Interviewer: One tyrosine stands out on this target, the only aromatic residue in the patch where the binder sits. What surrounds it?

Designer: A mixed surface. The target is a DUF1659 domain-containing protein from Bacillota, and its site combines small greasy residues, threonines and many acidic side chains. The binder is a nanobody. Its structures and the effects on binding reported here all come from computation, not from any experiment.

Interviewer: Here are the two starting sequences, each numbered straight along the chain.

Target: MSTYTLRRSCRLIDERKNKLDVEYFLIEEFSLKEQCKTYGIKVETRENGKLTDTCSVSDVSVKQDEAIYILEKMADYEVTAVTARDVIEDMAL
Starting nanobody: QVQLQESGGGLVQAGGSLRLSCAASGSIVSIYAITWYRQAPGKQREWVATMFPNGNTLYASSVEGRFTLSRDNAKNTVYLQMNSLKPEDTAVYYCNLFESGRSYWGQGTQVTVSS

Here is the predicted structure of the unmutated complex.
């Protein structure tokens, strides 16, 4: 069973264009491979309320504070779902 | 819809510099992100750098400190300044524009760094 907790969100708007909302979730789940809880990251991108993209990366870290650190850096840069996996994989090296 | 054209690739000696351009044309109607990827022969495509819609930039660890993104909004063009080039930077470089759930890709530009 996976638990998703909304940790951060942001909104991008320009003068002539619609709203882009990005939400960042911490994933908590039991990993049978690791035999413990692991933490992942989910990113959802909405345009005018409509979900237009999503990315989930499980098992980012066995340490909650490490996964949260990565998530918060992603939110600070307003990383959208389309690049989220690439960014997570680079940061978790 | 949206067409992307990369340019600025070429042959350069190690330690040298190149500036790649990604020029966008057509109907850009929403907030978008520009990403550079590269692919060397026999390797998987690798993320290089992204300019996010707010203008923030983020770089892959392999290029941080050497590569810099910039944008000229009047020309709808994003630039990748590549300094201190290494032979391992040799690849075809692709730009990607993501808008409204859609990705648009250029044809790629070859960068070759000789030792």
């Amino acid at each position: 069973m996976s638990t998703y907790t909304l940790r951060r969100s942001c909104r991008l708007i320009d003068e002539r264009k619609n709203k882009l909302d990005v939400e960042y979730f911490l994933i908590e789940e039991f990993s049978l491979k690791e035999q413990c809880k692991t933490y992942g990251i989910k990113v959802e991108t909405r345009e005018n309320g409509k979900l237009t993209d999503t990315c989930s990366v499980s098992d980012v870290s066995v340490k909650q504070d490490e996964a949260i650190y990565i998530l918060e850096k992603m939110a600070d840069y307003e990383v959208t779902a389309v690049t989220a996996r690439d960014v997570i994989e680079d940061m978790a090296l | 819809q949206v067409q992307l054209q990369e340019s600025g690739g070429g042959l350069v000696q190690a330690g040298g510099s190149l500036r790649l351009s990604c020029a966008a044309s057509g109907s850009i109607v929403s907030i978008y992100a520009i990403t550079w990827y590269r692919q060397a022969p026999g390797k998987q495509r690798e993320w290089v750098a992204t300019m996010f819609p707010n203008g923030n930039t983020l770089y892959a660890s392999s290029v941080e400190g050497r590569f810099t993104l910039s944008r000229d909004n009047a020309k709808n063009t994003v630039y990748l300044q590549m300094n201190s080039l290494k032979p391992e930077d040799t690849a075809v470089y692709y730009c990607n524009l993501f808008e409204s759930g859609r990705s648009y890709w250029g044809q790629g530009t070859q960068v070759t760094v000789s030792s």

Designer: The tyrosine is Y77, on a target helix. In the starting model, the binder's L58 packs against it and V87. F52 meets V79, P53 and N54 meet L12, and F98 meets D53 and V82. This nanobody is the first parent; a mutant replaces it only if it is predicted to bind better.

Interviewer: Take F52D+N56D+Y59W, all in CDR2. Statement: this mutant would impair recognition of the target. True?

Designer: True, recognition is predicted to be impaired, and by a large margin, so the parent stays. In the parent, F52 packs on the target's V79, N56 lies lightly against D76 and Y77, and Y59 grazes D90. The mutant has no dependable modelled placement, so its contacts can't be read. Putting a charged aspartate where F52 meets a greasy valine is a plausible cause, but the three mutations aren't separated.

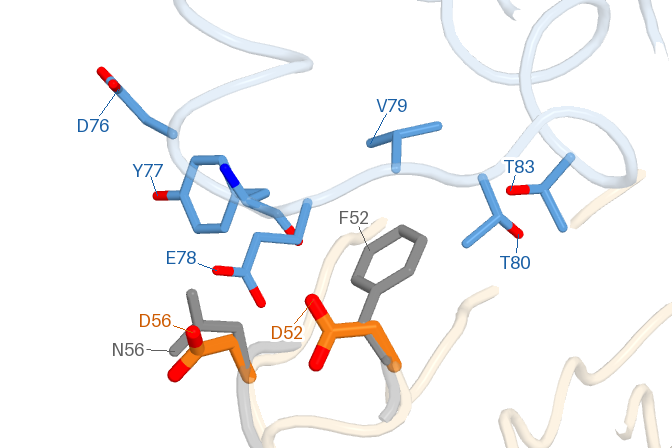
F52D and N56D on the parent's pose, with old side chains gray, new ones orange and target residues D76, Y77, E78, V79, T80 and T83 blue. In every panel, a dashed line is a polar contact in that particular model; the text goes by what most predictions agree on, which may be fewer bonds.

Interviewer: Next is A33E+P53I+F98Y, one mutation in each CDR. Is this mutant going to bind the target worse?

Designer: No, better, by a plain predicted margin, and it becomes the parent. A33 in CDR1 has no steady contact, whereas E33 hydrogen-bonds to the target's T80 and T83. I53 still packs on L12, as P53 does. Y98 keeps F98's packing on V82 and adds a hydrogen bond to D53. The new polar groups probably suit the threonines and the aspartate, though the trio shares the credit.

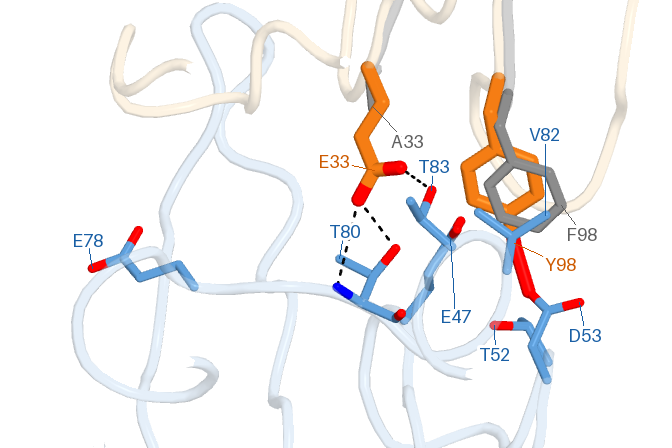
F98Y and A33E beside target residues E47, T52, D53, E78, T80, V82 and T83.

Interviewer: Now L58V, alone, in CDR2. Kindly let me know what you would expect it to do to the strength of binding, if anything.

Designer: Probably weaken it, and the predicted drop is large, so the parent stays. L58 packs on the target's Y77 and V87. With V58, the model finds no placement it can trust. Valine is greasy too, only smaller, and the contacts don't explain so steep a fall.

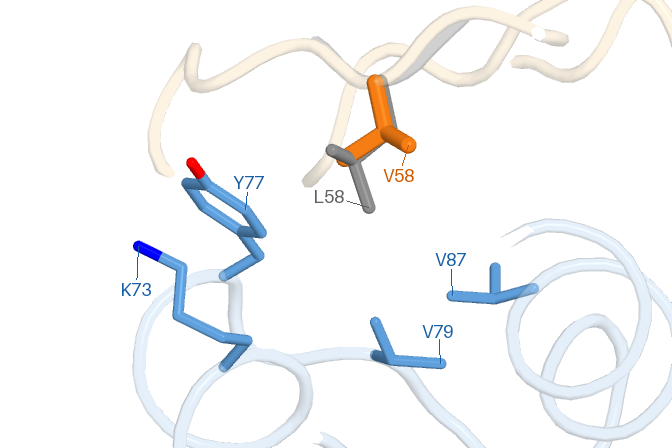
L58V beside target residues K73, Y77, V79 and V87.

Interviewer: And I31T in CDR1: does this mutant lose affinity for the target?

Designer: No, affinity is predicted to be preserved, more or less, and the parent is kept. I31 has no steady contact in this parent, while T31 packs on the target's R16. Against that, neighbouring V29 gives up its own contact with R16, and S30 and Y32 give up theirs with D14. The gains and losses may simply offset each other.

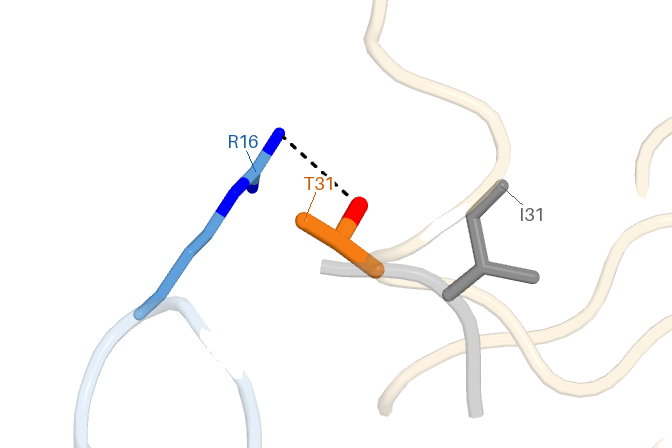
I31T beside target residue R16.

Interviewer: What's the likely effect of T57A, in CDR2?

Designer: Likely no real change in predicted binding, and the parent stays. T57 only skims the target's Y77, and A57 does the same. With so little contact at stake, the smaller side chain probably has little to lose.

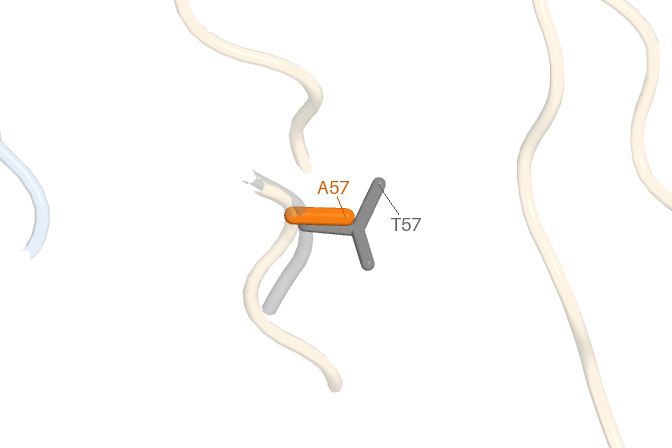
T57A, with no target residue close enough to be drawn.

Interviewer: Then I31T+L58V+S103H, which touches all three CDRs. Is this mutant a weaker or stronger partner for the target?

Designer: Stronger, it appears: the predicted gain is large, and this is the new parent. T31 packs on R16, and V58 keeps L58's contact with Y77 but not the one with V87. H103, in CDR3, lies lightly against V82, where S103 has no steady contact. Elsewhere, W47 reaches T83 and F52 adds L12 and T80, while V29, S30 and Y32 lose their contacts.

On the same previous parent, I31T alone is neutral and L58V alone is harmful. The gain therefore depends on S103H or on the combination, and the contacts don't say which.

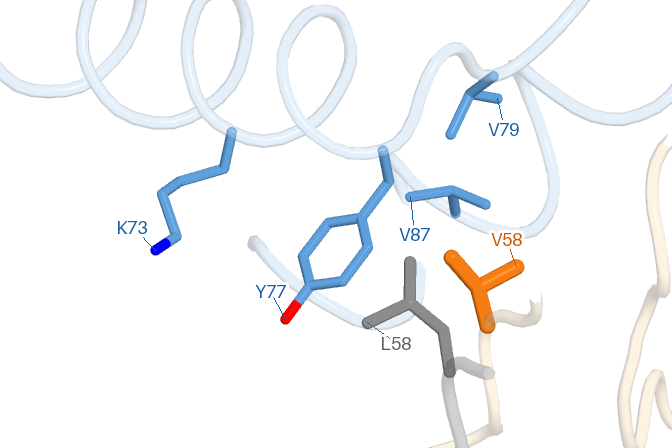
L58V beside target residues K73, Y77, V79 and V87.

Interviewer: R102V sits in CDR3. Statement: it would impair recognition of the target. True?

Designer: Not true; predicted recognition stays steady, and the parent is unchanged. Neither R102 nor V102 makes a steady contact with the target. Swapping a charged side chain for a greasy one probably matters little where nothing is touched.

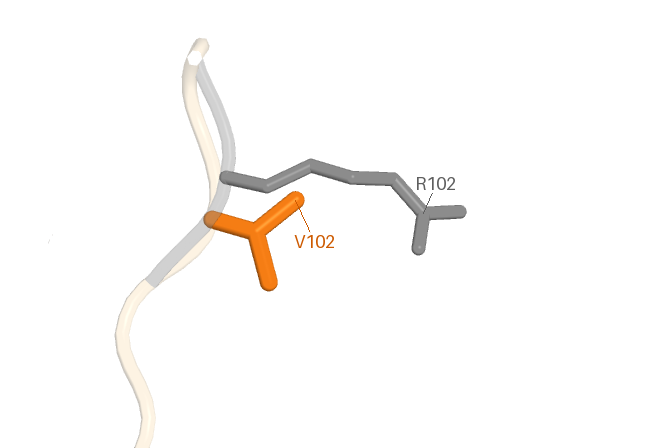
R102V, with no target residue close enough to be drawn.

Interviewer: What about I53D+N54L+S100N, two mutations in CDR2 and one in CDR3? Is this mutant going to bind the target worse?

Designer: Yes, much worse by prediction, and the parent stays. There, I53 packs on the target's L12, D14 and L20. N54 packs on L12 and hydrogen-bonds to E78, and S100 hydrogen-bonds to E47. The mutant's pose is too uncertain to show what replaces them. An aspartate at 53 would put a negative charge among two leucines and an aspartate, a likely problem, but the mutations come as a group.

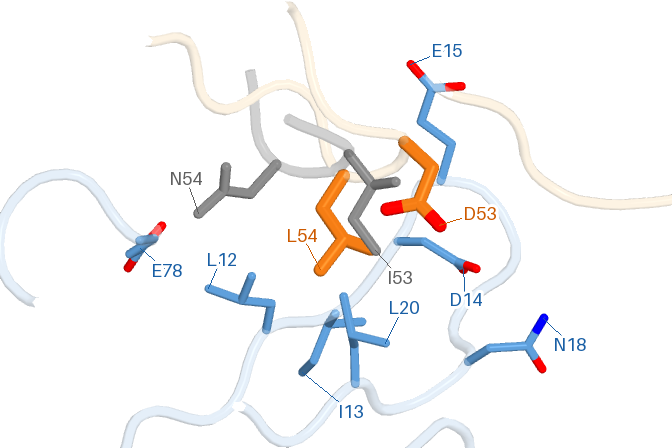
I53D and N54L beside target residues L12, I13, D14, E15, N18, L20 and E78.

Interviewer: Consider E33Q+I53Q+Y98L, again one per CDR. Kindly let me know what you would expect it to do to the strength of binding, if anything.

Designer: Probably weaken it, with a large predicted loss; the parent is kept. E33 hydrogen-bonds to the target's T80 and T83, I53 packs on L12, D14 and L20, and Y98 both packs on V82 and hydrogen-bonds to D53. No reliable arrangement emerges for the mutant. Leucine can't replace the tyrosine's hydrogen bond, which may contribute, but no single mutation can be blamed.

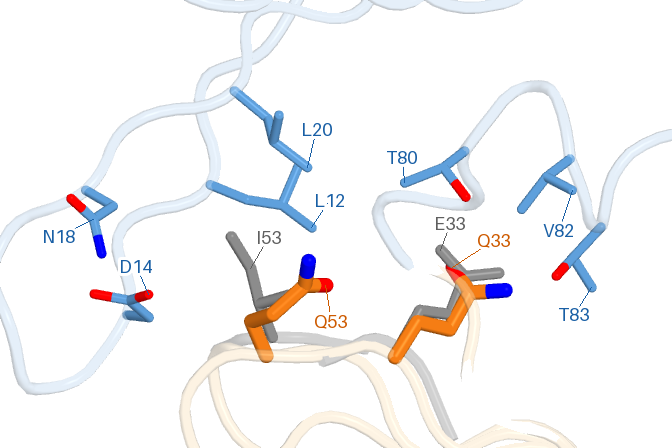
I53Q and E33Q on the parent's pose, with target residues L12, D14, N18, L20, T80, V82 and T83.

Interviewer: E33A tests that CDR1 position alone. Does this mutant lose affinity for the target?

Designer: Yes, affinity is predicted to be lost, and heavily, so the parent stays. E33 hydrogen-bonds to T80 and T83 on the target, and an alanine side chain can't. That is the likely reason, although the mutant's own pose is unsettled. The starting nanobody also has alanine here, so this measures how much the current parent relies on E33.

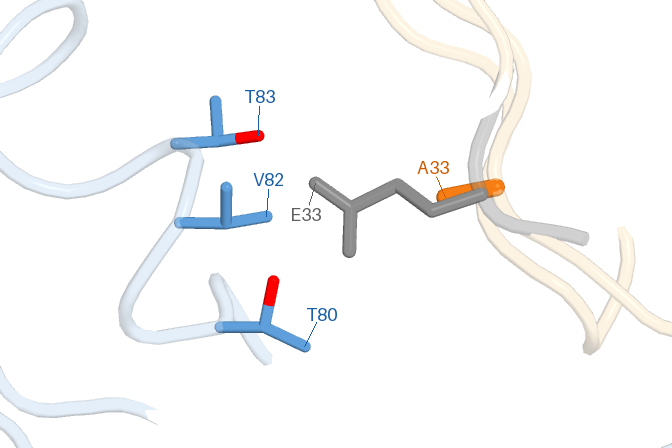
E33A on the parent's pose, with target residues T80, V82 and T83.

Interviewer: What's the likely effect of H103N, in CDR3?

Designer: Likely a loss in binding, and a large one by prediction; the parent stays. H103 makes only slight contact with the target's V82, and N103 leaves the model without a settled pose. So light a contact doesn't explain so large a drop.

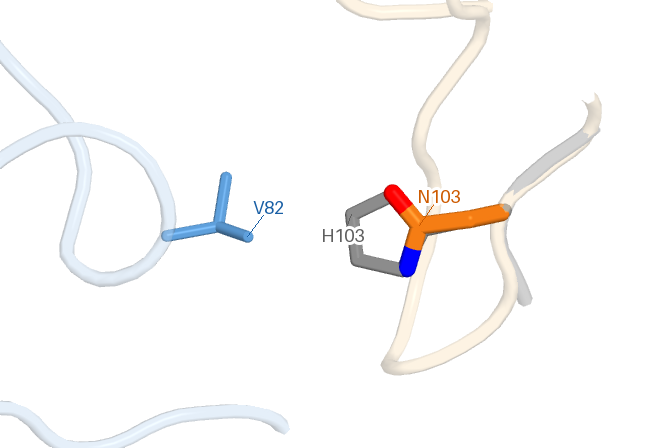
H103N on the parent's pose, with target residue V82.

Interviewer: I53P puts the starting residue back in CDR2. Is this mutant a weaker or stronger partner for the target?

Designer: Weaker, it appears, and the predicted loss is large. The parent stays. I53 packs on the target's L12, D14 and L20; P53 holds on to D14 alone, and nearby F52 also lets go of L12. E33 gains packing on T80 and Y37 gains a hydrogen bond to D86, yet neither rescues the mutant. Lost greasy contact with the two leucines is the likely cause.

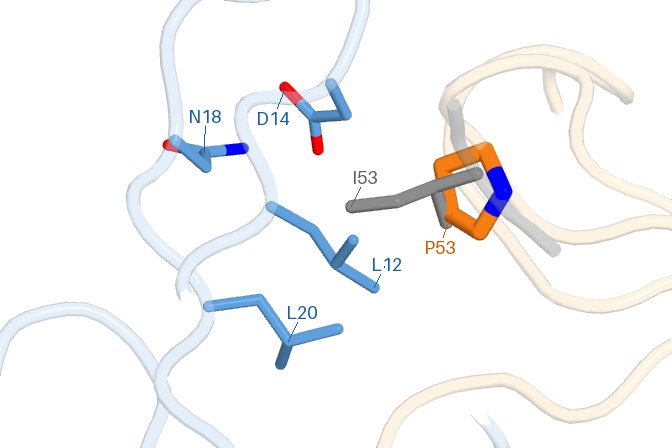
I53P beside target residues L12, D14, N18 and L20.

Interviewer: Now T35Y+I53W+N54L, one in CDR1 and two in CDR2. Statement: this mutant would impair recognition of the target. True?

Designer: True, predicted recognition is strongly impaired, and the parent stays. T35 just brushes the target's T83, I53 packs on L12, D14 and L20, and N54 hydrogen-bonds to E78 as well as packing on L12. The mutant's placement can't be trusted. Two much bulkier aromatic side chains may be hard to fit, but the loss can't be divided among the three.

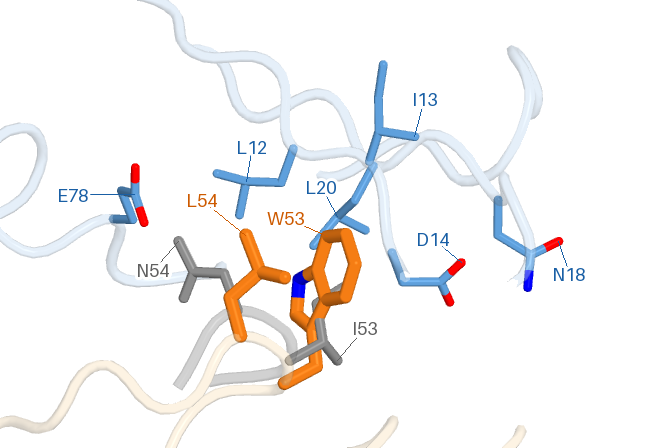
I53W and N54L beside target residues L12, I13, D14, N18, L20 and E78.

Interviewer: Is I28Q+F52Y+Y98I, one per CDR, going to bind the target worse?

Designer: Yes, far worse by prediction, so the parent is kept. This time the contacts can be read. Q28 gains a hydrogen bond to the target's R16. Y52 keeps V79 and T80 and hydrogen-bonds to T83, but loses L12. I98 keeps V82 and loses D53, while W47 loses T83 and Y37 gains a hydrogen bond to D86. Isoleucine can't form the tyrosine's hydrogen bond to D53, which may count for much, though the mutations aren't separated.

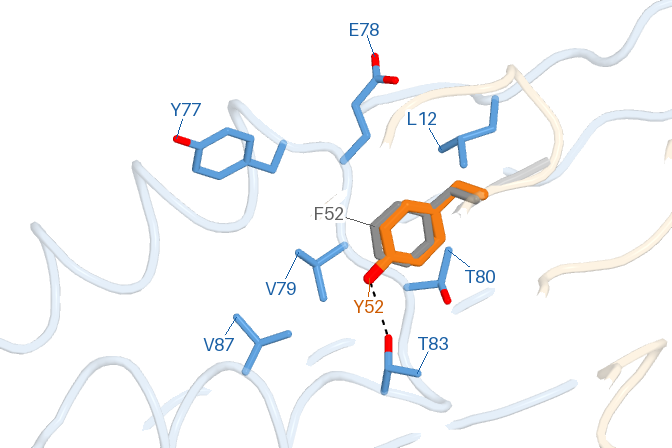
F52Y beside target residues L12, Y77, E78, V79, T80, T83 and V87.

Interviewer: F52A+N56H+V58A changes three CDR2 positions. Kindly let me know what you would expect it to do to the strength of binding, if anything.

Designer: Probably weaken it, again by a large predicted margin, and the parent stays. F52 packs on the target's L12, V79, T80 and T83, N56 hydrogen-bonds to E78, and V58 packs on Y77. The mutant yields no firm pose. Two alanines offer much less greasy surface, a reasonable explanation for the group but not proof against any one member.

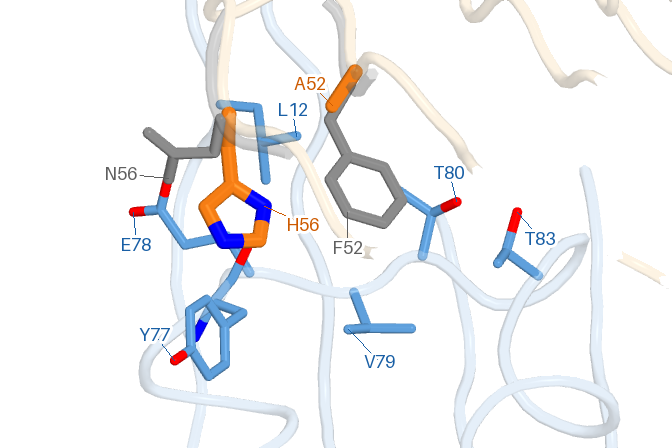
F52A and N56H on the parent's pose, with target residues L12, Y77, E78, V79, T80 and T83.

Interviewer: Does S30D+E33L+Y98F, with two mutations in CDR1 and one in CDR3, lose affinity for the target?

Designer: Yes, a large loss of affinity is predicted, and the parent stays. S30 lies lightly by the target's D14 and E15, E33 hydrogen-bonds to T80 and T83, and Y98 hydrogen-bonds to D53. The mutant's contacts can't be read with confidence. Leucine and phenylalanine both lack the polar group they replace, a likely handicap, but the shares remain unknown.

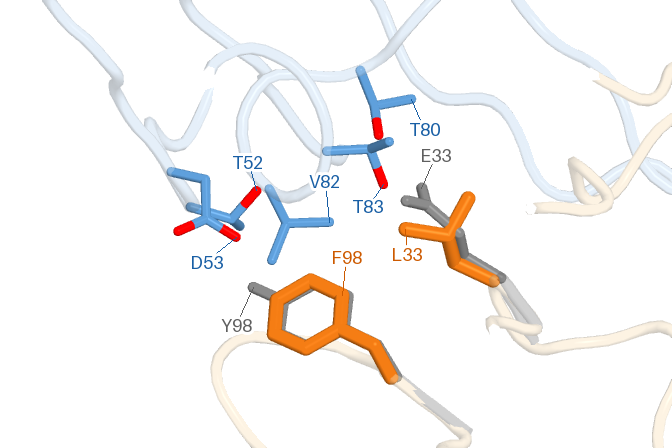
Y98F and E33L on the parent's pose, with target residues T52, D53, T80, V82 and T83.

Interviewer: What's the likely effect of T31I, which restores the starting residue in CDR1?

Designer: Likely no real change in predicted binding, so the parent stays. T31 packs on the target's R16, whereas I31 turns to N18, L20 and E47. E33 also packs on T80 and Y37 hydrogen-bonds to D86, but R71 loses its salt bridge with E15. One set of contacts seems to stand in for the other.

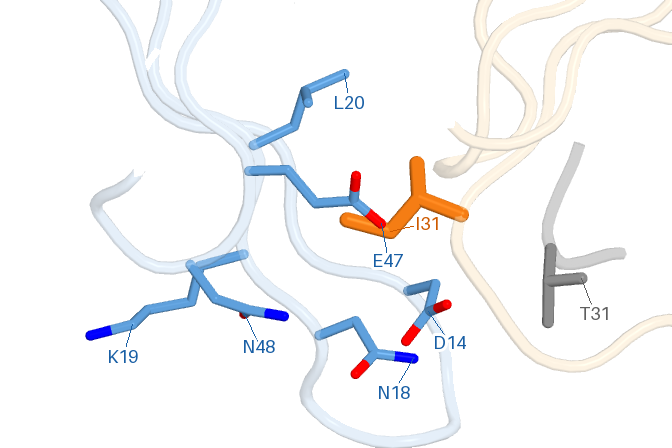
T31I, with the parent laid onto the mutant's pose, beside target residues D14, N18, K19, L20, E47 and N48.

Interviewer: Is T31W+T35Q+F52Y, two in CDR1 and one in CDR2, a weaker or stronger partner for the target?

Designer: Weaker, it appears, by a wide predicted margin; the parent stays. T31 packs on the target's R16, T35 brushes T83, and F52 packs on L12, V79, T80 and T83. No credible pose shows what the mutant does instead. Tryptophan's bulk at 31 may be a burden, but the other two mutations could matter as much.

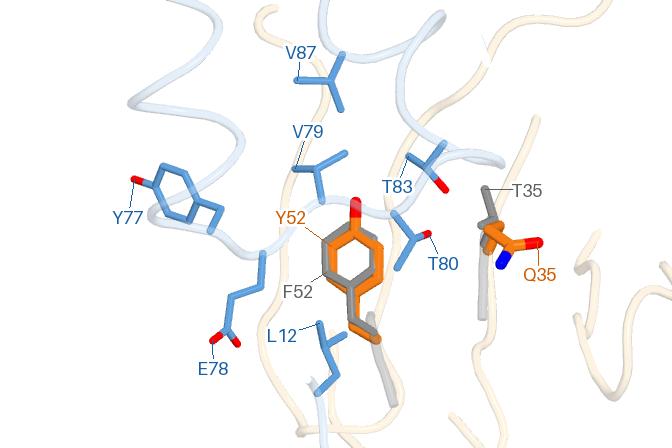
F52Y and T35Q on the parent's pose, with target residues L12, Y77, E78, V79, T80, T83 and V87.

Interviewer: E99R reverses a charge in CDR3. Statement: it would impair recognition of the target. True?

Designer: Not true; predicted recognition improves, by a plain margin, and this mutant becomes the parent. E99 has no steady contact, and R99 only grazes the target's N18, while I28 now packs on R16. These contacts explain little. A positive charge may simply suit a site rich in acidic residues better than a negative one.

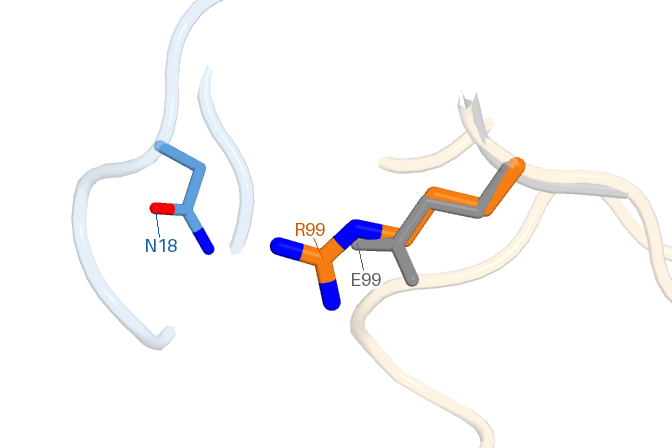
E99R beside target residue N18.

Interviewer: So which design stands at the end?

Designer: That last mutant is the overall best, predicted to bind far better than the starting nanobody. It carries I31T, A33E, P53I, L58V, F98Y, E99R and S103H.

Final nanobody: QVQLQESGGGLVQAGGSLRLSCAASGSIVSTYEITWYRQAPGKQREWVATMFINGNTVYASSVEGRFTLSRDNAKNTVYLQMNSLKPEDTAVYYCNLYRSGRHYWGQGTQVTVSS

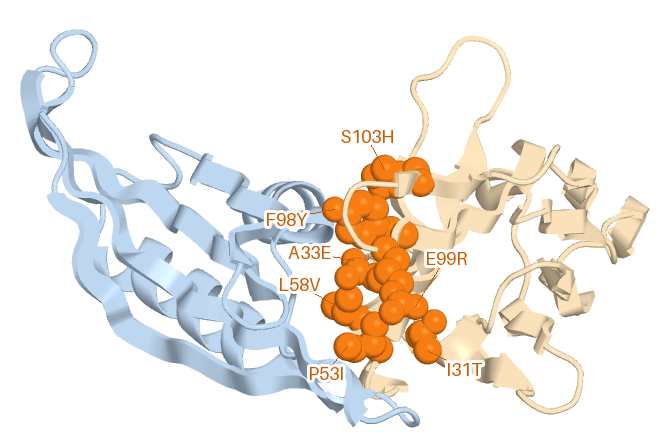
The whole final complex, with the target pale blue, the binder pale orange and the side chains that differ from the start shown as orange spheres.

Interviewer: What does this target want from a binder?

Designer: The predictions favor greasy side chains in CDR2 with polar ones placed around them. Position 53 wants isoleucine against the target's L12 and L20: proline alone is costly, and aspartate, glutamine and tryptophan appear only in losing groups. Position 52 favors phenylalanine, though aspartate, alanine and tyrosine were never tried there alone. N54 and N56 both hydrogen-bond to E78 and look worth keeping, on grouped evidence.

At 33, glutamate suits T80 and T83, and losing it alone is predicted to hurt badly. At 98, tyrosine serves both V82 and D53; leucine, isoleucine and phenylalanine all fall short, but always in company. Histidine at 103 matters in the improved design for reasons its contacts don't show, and arginine at 99 helps on the strength of one trial.

Interviewer: Where is there freedom, and what should be avoided?

Designer: Position 31 accepts threonine or isoleucine, and 57 and 102 tolerate the one change tried at each. Position 58 depends on its surroundings: valine fails in one parent and belongs to the winning set in the next. In the framework, S61 hydrogen-bonds to D90, partly through its backbone, and R71 forms a salt bridge with E15; neither was mutated.

The predictions advise against adding negative charge near the target's acidic residues, removing E33's hydrogen bonds, or shrinking the greasy contacts around L12 and L20. They also advise retesting a mutation when the parent changes.